# Fitting a minibinder to a Rhodococcus DUF3558 protein

How does a small helical protein cover a greasy patch of β-sheet without offending the charges around it? That is the problem posed by this DUF3558 domain-containing protein from Rhodococcus sp., where aromatic and aliphatic side chains lie among aspartates and glutamates. Every structure and outcome here is a computational prediction, and none comes from an assay.

The target sequence is MRRSRTPCVLALCAAVLAGCGTSGSPDGPADEATTQAAQSTRDLGRKVVAFDPCRDVPDDVISRAGYDPASRETSEYPMSGYTFLGCDFETPVRQYGLSLLSGNITFAEEKKKTEAFAEPMEINGRPALLELDPAERDSCAISLETDYGVLIVLRGLHHDYIGPAPREEWCAGLEDTARLIEPLLADG

The 64-residue starting binder is MRRRFNEDDLSEESREFLRAHPHPSGDYILRNEHDQIREDLGDPDYTIDDLVQEIVEDYDRRHR

Here is the predicted structure of the unmutated complex.
Amino acid sequence: MRRSRTPCVLALCAAVLAGCGTSGSPDGPADEATTQAAQSTRDLGRKVVAFDPCRDVPDDVISRAGYDPASRETSEYPMSGYTFLGCDFETPVRQYGLSLLSGNITFAEEKKKTEAFAEPMEINGRPALLELDPAERDSCAISLETDYGVLIVLRGLHHDYIGPAPREEWCAGLEDTARLIEPLLADG
Amino acid sequence: MRRRFNEDDLSEESREFLRAHPHPSGDYILRNEHDQIREDLGDPDYTIDDLVQEIVEDYDRRHR
Repeated sequence: MRRSRTPCVLALCAAVLAGCGTSGSPDGPADEATTQAAQSTRDLGRKVVAFDPCRDVPDDVISRAGYDPASRETSEYPMSGYTFLGCDFETPVRQYGLSLLSGNITFAEEKKKTEAFAEPMEINGRPALLELDPAERDSCAISLETDYGVLIVLRGLHHDYIGPAPREEWCAGLEDTARLIEPLLADG
Repeated sequence: MRRRFNEDDLSEESREFLRAHPHPSGDYILRNEHDQIREDLGDPDYTIDDLVQEIVEDYDRRHR
């Protein structure tokens, strides 16, 4: 009665895996360029997100920030109306994640969204926002102004982490991380 | 745990996706961007599940 004894569905999935090279394997820049063009159309005329943190932030910067560069993982958020290009990293023991979220919402929009709790600051002279939401239990962000929108430098706990998460550790090292990354932004 | 949205408003597919991707970047996006998208589109019926489903569809497109 149960069809679990016929995992032919799994065999079908294996056949699909055999075509991995053609099944949407990232075929380099052409697929990324096509995605970026579609991104501009979906984004209601917002600027193209010019800084891709997974492409543009080198491993040695990640290591100096205290994260494991081997954990680098693309996390893209192409959504109706605007997009974030993201890159995710973990601490070596997988307690905290670093996310670099490059998006085409404006800095003014980000400031308005966070006006109840954000504190203005500068990172290497660049306008920025320290975003420590009192309603959060596990994350801190610094948003940097860019000419296309924002770069958000986010530090947070993994959802499957079990253990203490004292609030004073949420922003630990995050300003220094932002200072290491900010010079990589081409718009100066 | 510290989400600003009710998980009961998500489809089962969306909940499964979020459990499989526990990195905090997804939570940040969902918490902070849903209302902005609704405002920009002028669509009061745009839901948090619509946002997750857009993310799922893009992820699936990139990994097929």

The binder's second helix lies across the site, flanked by the preceding loop and the third helix. All substitutions are in the binder. Each variant is made from and compared with the reference, the best design so far.

## R2→S and L41→A

What would you anticipate from R2→S with L41→A? A decline in predicted binding. Loop residue R2 rests against target R137, and L41, in the second helix, against target S80. Shortening both plausibly removes contact at the edges, but the variant has no reliable modelled pose to confirm this.

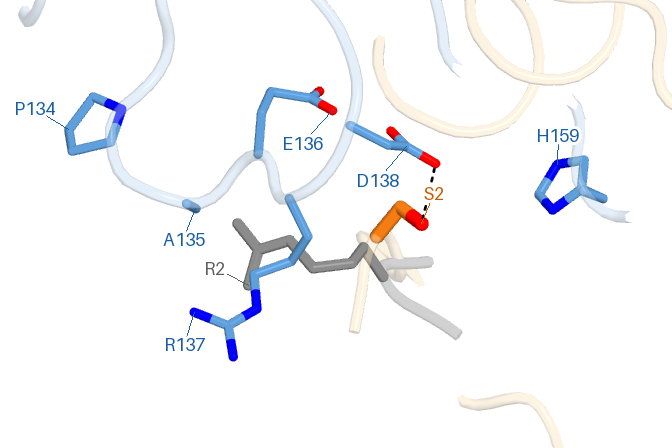
R2→S near target E136, R137 and D138, with the old side chain gray, the new one orange and target residues blue. In every panel, a dashed line is a polar contact in that particular model; the text counts only contacts that most of the models share.

## Y28→F, R31→L and E54→V

Does this variant bind more or less avidly than the reference? Far less avidly, by prediction. Y28 hydrogen-bonds to target E110 and E131, R31 pairs with target E136, and third-helix E54 hydrogen-bonds to target S80. The new side chains cannot make these polar links, though without a trustworthy pose the explanation stays tentative.

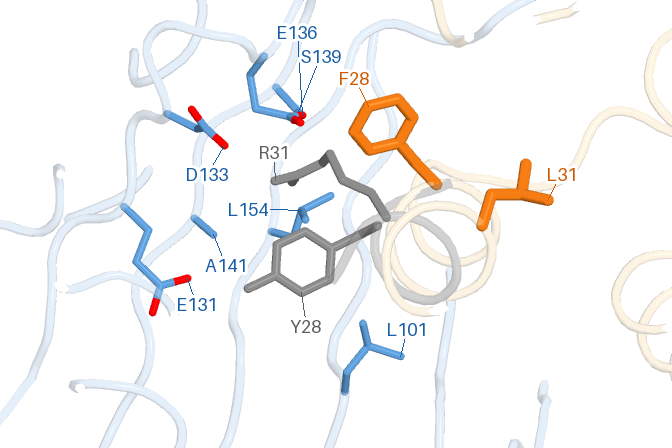
Y28→F and R31→L with target L101, E131, E136 and L154.

## G26→L and E33→Y

Is G26→L with E33→Y an upgrade? Yes, a large predicted one. In the second helix, L26 keeps glycine's backbone hydrogen bond to target Y77 and adds side-chain contact. E33 has a salt bridge to target K113 but sits close to the like-charged E110. Y33 instead hydrogen-bonds to that glutamate and nestles among target M79, F84, I105 and K113.

Relieved repulsion and added burial probably both help, though the substitutions are not separated. Both carry forward into the new reference.

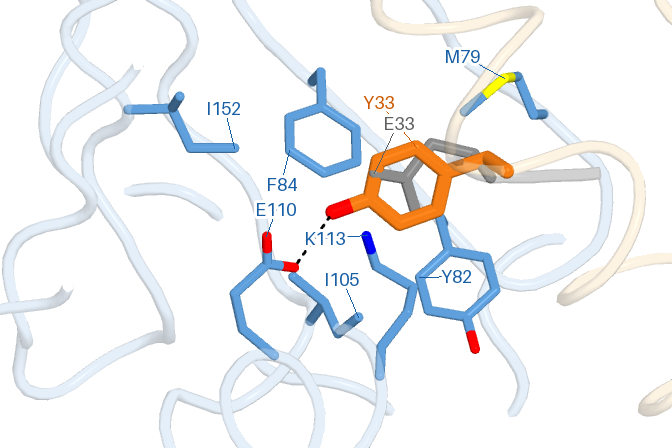
E33→Y among target M79, F84, I105, E110 and K113.

## N32→I, Y33→L and Q36→M

Are these three second-helix substitutions a good idea? No, predicted binding drops. L33 still meets target M79 and F84 but loses I105, K113 and the hydrogen bond to E110. M36 trades a hydrogen bond to target Y82 for wider contact, while I32, like N32, only grazes the surface. Extra hydrophobicity apparently does not repay the losses.

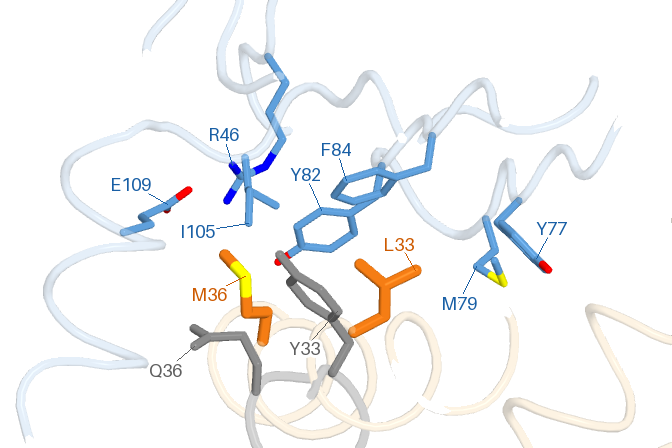
Y33→L and Q36→M beside target M79, Y82, F84 and I105.

## P24→R and Y33→V

Is P24→R with Y33→V favourable? No, it is computed to be strongly unfavourable. At the start of the second helix, R24 gains a salt bridge to target E90 and a hydrogen bond to S99. V33, however, retains only target F84 from tyrosine's partners, and the binder shifts. The vacated space around position 33 is the likelier culprit.

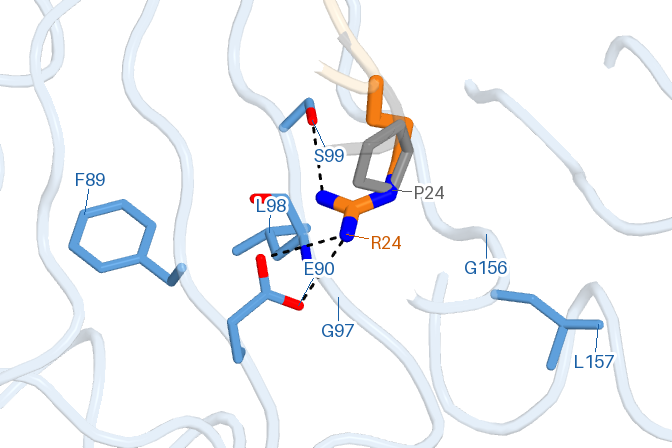
P24→R near target E90, G97, S99 and G156.

## R4→E, S25→D and E54→R

What should we expect from these three changes of charge? A steep predicted decline. Loop residue 4 loses its salt bridge to target D138, and R54 bonds to the backbone of target P78 instead of to S80. In the second helix, S25 hydrogen-bonds to target D88, whereas D25 sets a negative charge beside it, a likely source of repulsion.

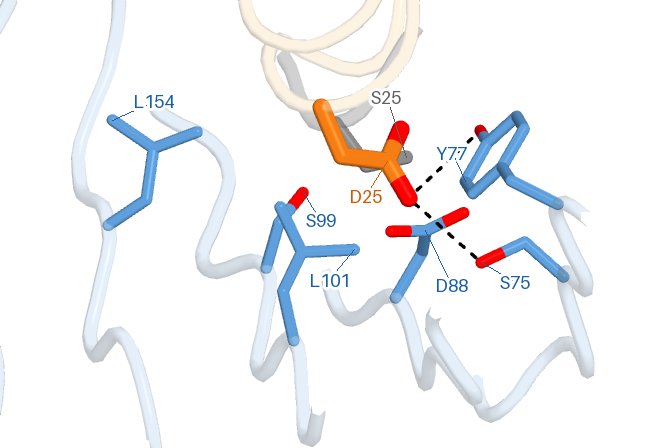
S25→D beside target S75, Y77, D88 and S99.

## R4→Y and L26→I

Does this pair make binding more or less avid? About equally avid in the prediction, so the reference stays. I26 reproduces leucine's contacts with target Y77, while Y4 gives up the salt bridge to target D138 and finds no lasting partner. That bridge seems dispensable, and either aliphatic isomer appears to serve at 26.

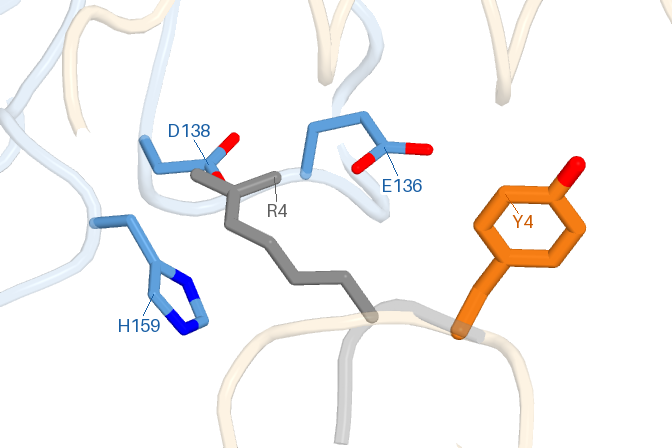
R4→Y with target E136, D138 and H159.

## P22→N and D58→M

Is P22→N with D58→M an upgrade? No, it is a predicted downgrade. Loop residue P22 touches target H158 and makes a backbone-to-backbone hydrogen bond with H159. N22 still bonds to H159 but loses H158. In the third helix, M58 meets target P78 just as aspartate does. Losing proline's rigidity may loosen the loop.

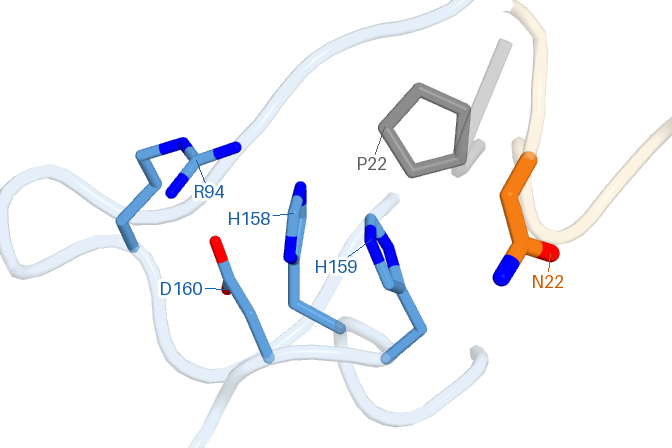
P22→N near target H158, H159 and D160.

## L18→N, S25→Q and I55→L

Good idea or bad? Bad, with a sharp fall in modelled affinity. First-helix residue 18 loses a faint contact with target H159, and third-helix L55 keeps isoleucine's partners, target Y77 and M79. Q25 still bonds to target Y77 and D88 but reaches on to G86 and C87. The pose shifts, suggesting that glutamine is too long here.

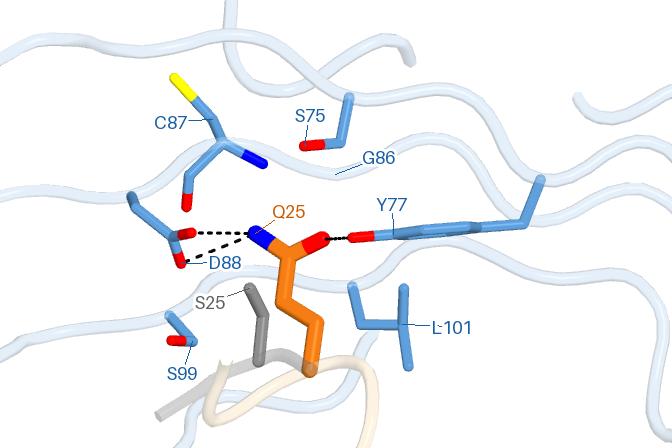
S25→Q among target Y77, G86, C87 and D88.

## R2→K, I29→T and Y33→F

Is this combination favourable? No, the prediction is much worse. I29, in the second helix, fits among target Y77, M79, F84 and L101, but T29 reaches only Y77. F33 cannot hydrogen-bond to target E110 and also loses I105 and K113. Position 2 is marginal either way, so the thinned hydrophobic centre probably matters most.

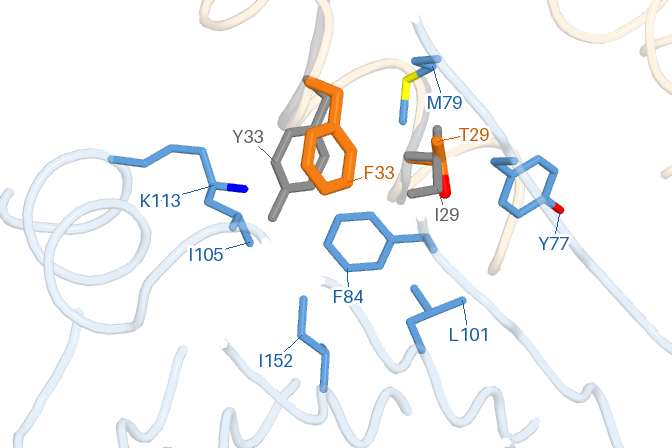
I29→T and Y33→F with target Y77, M79, F84 and L101.

## D27→T, Y28→A and D40→L

What do you anticipate from these second-helix substitutions? A predicted decline. A28 abandons target L101 and I152, merely brushes L154, and loses the hydrogen bonds to E110 and E131. T27 loses aspartate's bond to target H159. L40 swaps a hydrogen bond with target Y82 for contact with L44, G81 and Y82, seemingly too little compensation.

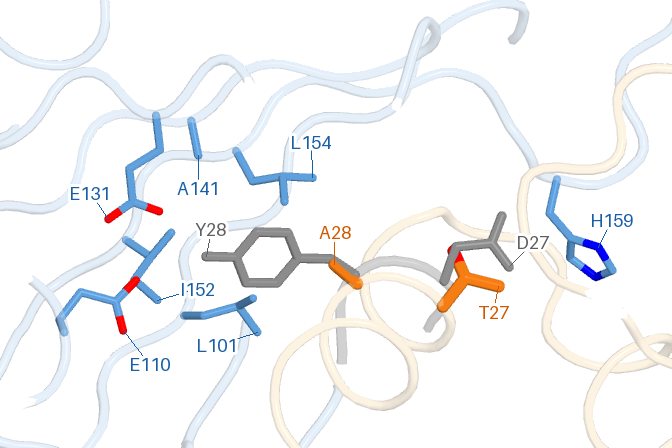
D27→T and Y28→A with target L101, I152, L154 and H159.

## S25→Q and D27→E

Is binding more or less avid with both side chains lengthened? Much less avid, the model predicts. Q25 hydrogen-bonds to target S75, D88 and S99, yet the binder moves and P22 loses its backbone pairing with target H159. E27 also lets go of H159. New hydrogen bonds may count for little if they displace the helix.

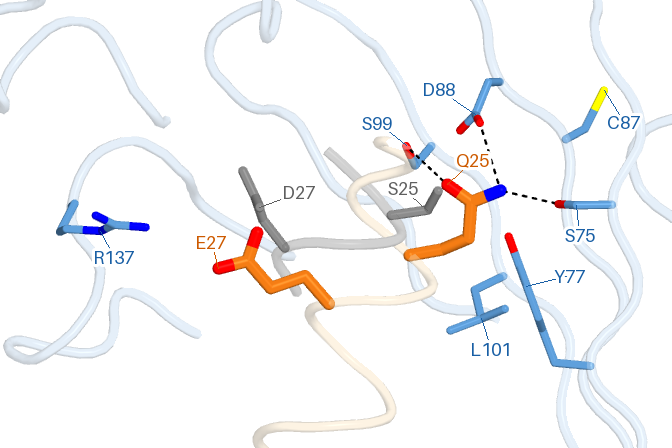
S25→Q and D27→E with target S75, Y77, D88 and S99.

## D27→E and R61→M

Is D27→E with R61→M an upgrade? No, a predicted downgrade. Third-helix position 61 has no stable target contact before or after. E27 again loses target H159, and neighbouring Y28 loses its bond to target E110. Aspartate's shorter reach seems the better fit, although an indirect effect of M61 remains possible.

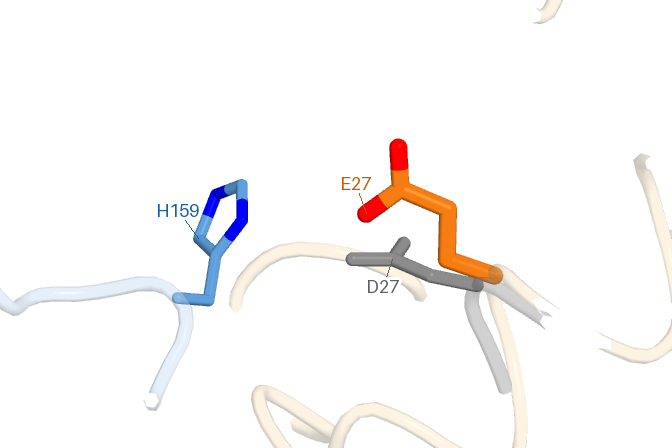
D27→E with target H159.

## S25→V, Y33→W and I37→S

Are these substitutions a good idea? No, computed binding falls steeply and the pose shifts. V25 lacks serine's hydroxyl for bonding to target Y77 and D88. W33 bonds to target E110 but leaves M79 and F84. One helical turn along, S37 exchanges target M79 and Y82 for S80. The hydrophobic patch appears to be left poorly covered.

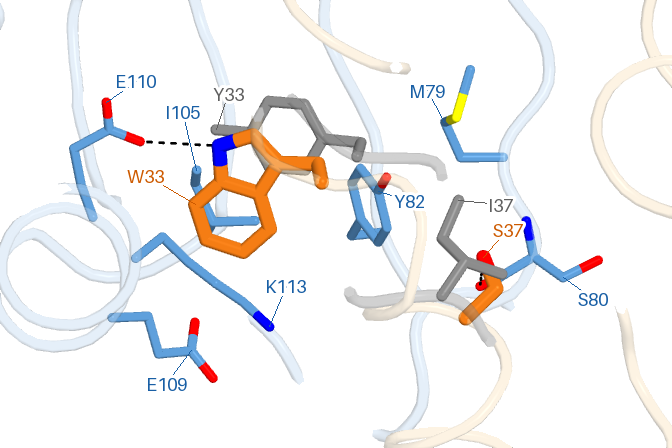
Y33→W and I37→S near target M79, S80, I105 and E110.

## P24→R, Q36→V and I37→V

Is this trio favourable? Yes, predicted binding improves. R24 keeps proline's contacts with target G97, L154 and G156, forms a salt bridge with E90, and hydrogen-bonds to S99 and the backbones of L98, G156 and L157. V36 loses a hydrogen bond but touches target Y82 and K113, while V37 keeps M79.

Arginine's network is the likely gain, now with Y33 in place, but the valines may share the credit. All three carry forward into the new reference.

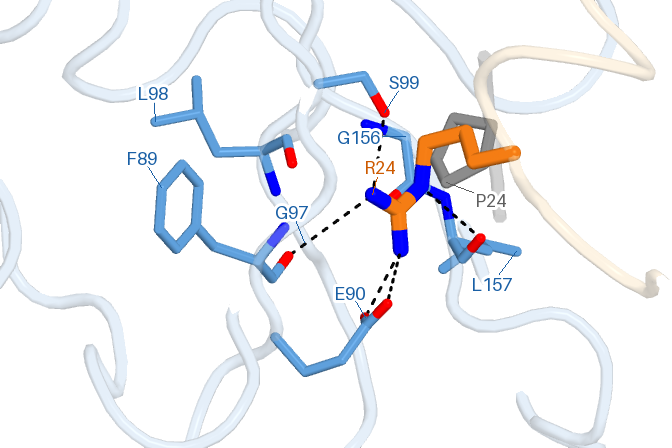
P24→R among target E90, L98, S99, G156 and L157.

## P22→G and R38→E

What would you expect from P22→G with R38→E? A large predicted decline. G22 loses proline's backbone bond to target H159 and scarcely meets it, while R24 loses bonds to target D88, G156 and L157. A floppier loop may unsettle the arginine. Second-helix position 38 has no steady target partner in either form.

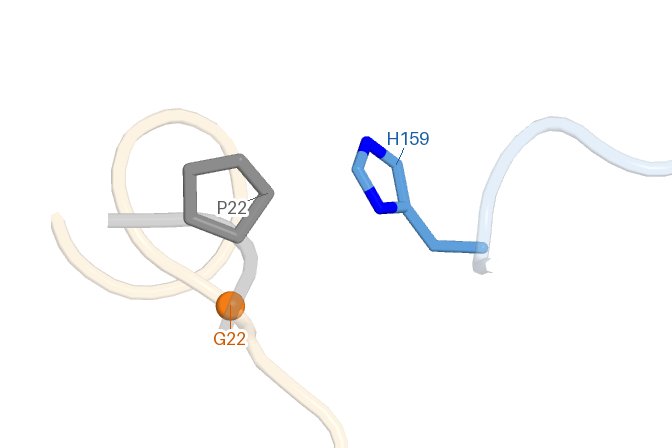
P22→G near target H159.

## P22→G and N32→H

Does this variant bind more or less avidly? Less avidly, by prediction. H32 gains a hydrogen bond to target E136 in place of N32's backbone bond to target K113. G22 again loosens its hold on target H159, and the same R24 bonds disappear, which the new bond seemingly cannot offset.

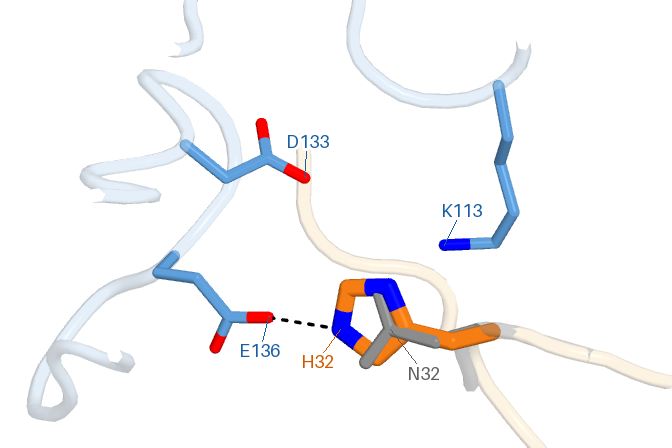
N32→H with target K113, D133 and E136.

## P22→G and I48→T

Is P22→G with I48→T an upgrade? No, a severe predicted downgrade. Contact with target H159 fades, and R24 loses its bonds to target D88 and G156. Third-helix position 48 makes no lasting target contact, so contacts do not explain its part. The recurring losses implicate glycine, though it is never tested alone.

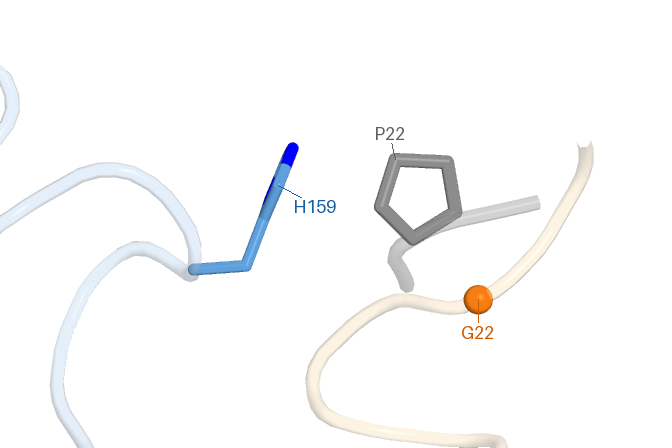
P22→G with target H159.

## What the target wants

The best design carries P24→R, G26→L, E33→Y, Q36→V and I37→V, and is predicted to bind far better than the starting binder.

Its sequence is MRRRFNEDDLSEESREFLRAHPHRSLDYILRNYHDVVREDLGDPDYTIDDLVQEIVEDYDRRHR

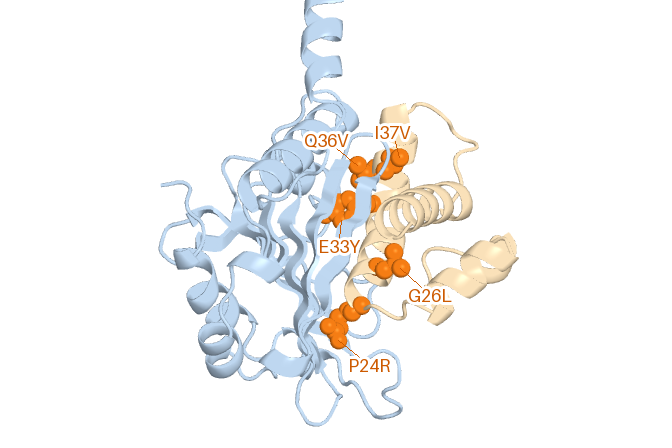
The final complex, with the target pale blue, the binder pale orange and side chains that differ from the start as orange spheres.

The predictions favour a second helix with a hydrophobic centre: Y28 against target L101, I152 and L154, I29 against target Y77, M79, F84 and L101, and Y33 spanning M79 and F84 while bonding to E110. Leucine or isoleucine at 26 covers target Y77, and valines at 36 and 37 are accommodated at the edge.

Around the start of that helix, they favour rigid P22 beside target H159, long, positive R24 reaching target E90, small, polar S25 bonding to target Y77 and D88, and aspartate at 27.

They disfavour variants with glycine at 22, a larger or acidic residue at 25, a smaller one at 28 or 29, or any tested replacement for Y33. Because substitutions always come in groups, each of these preferences is an inference.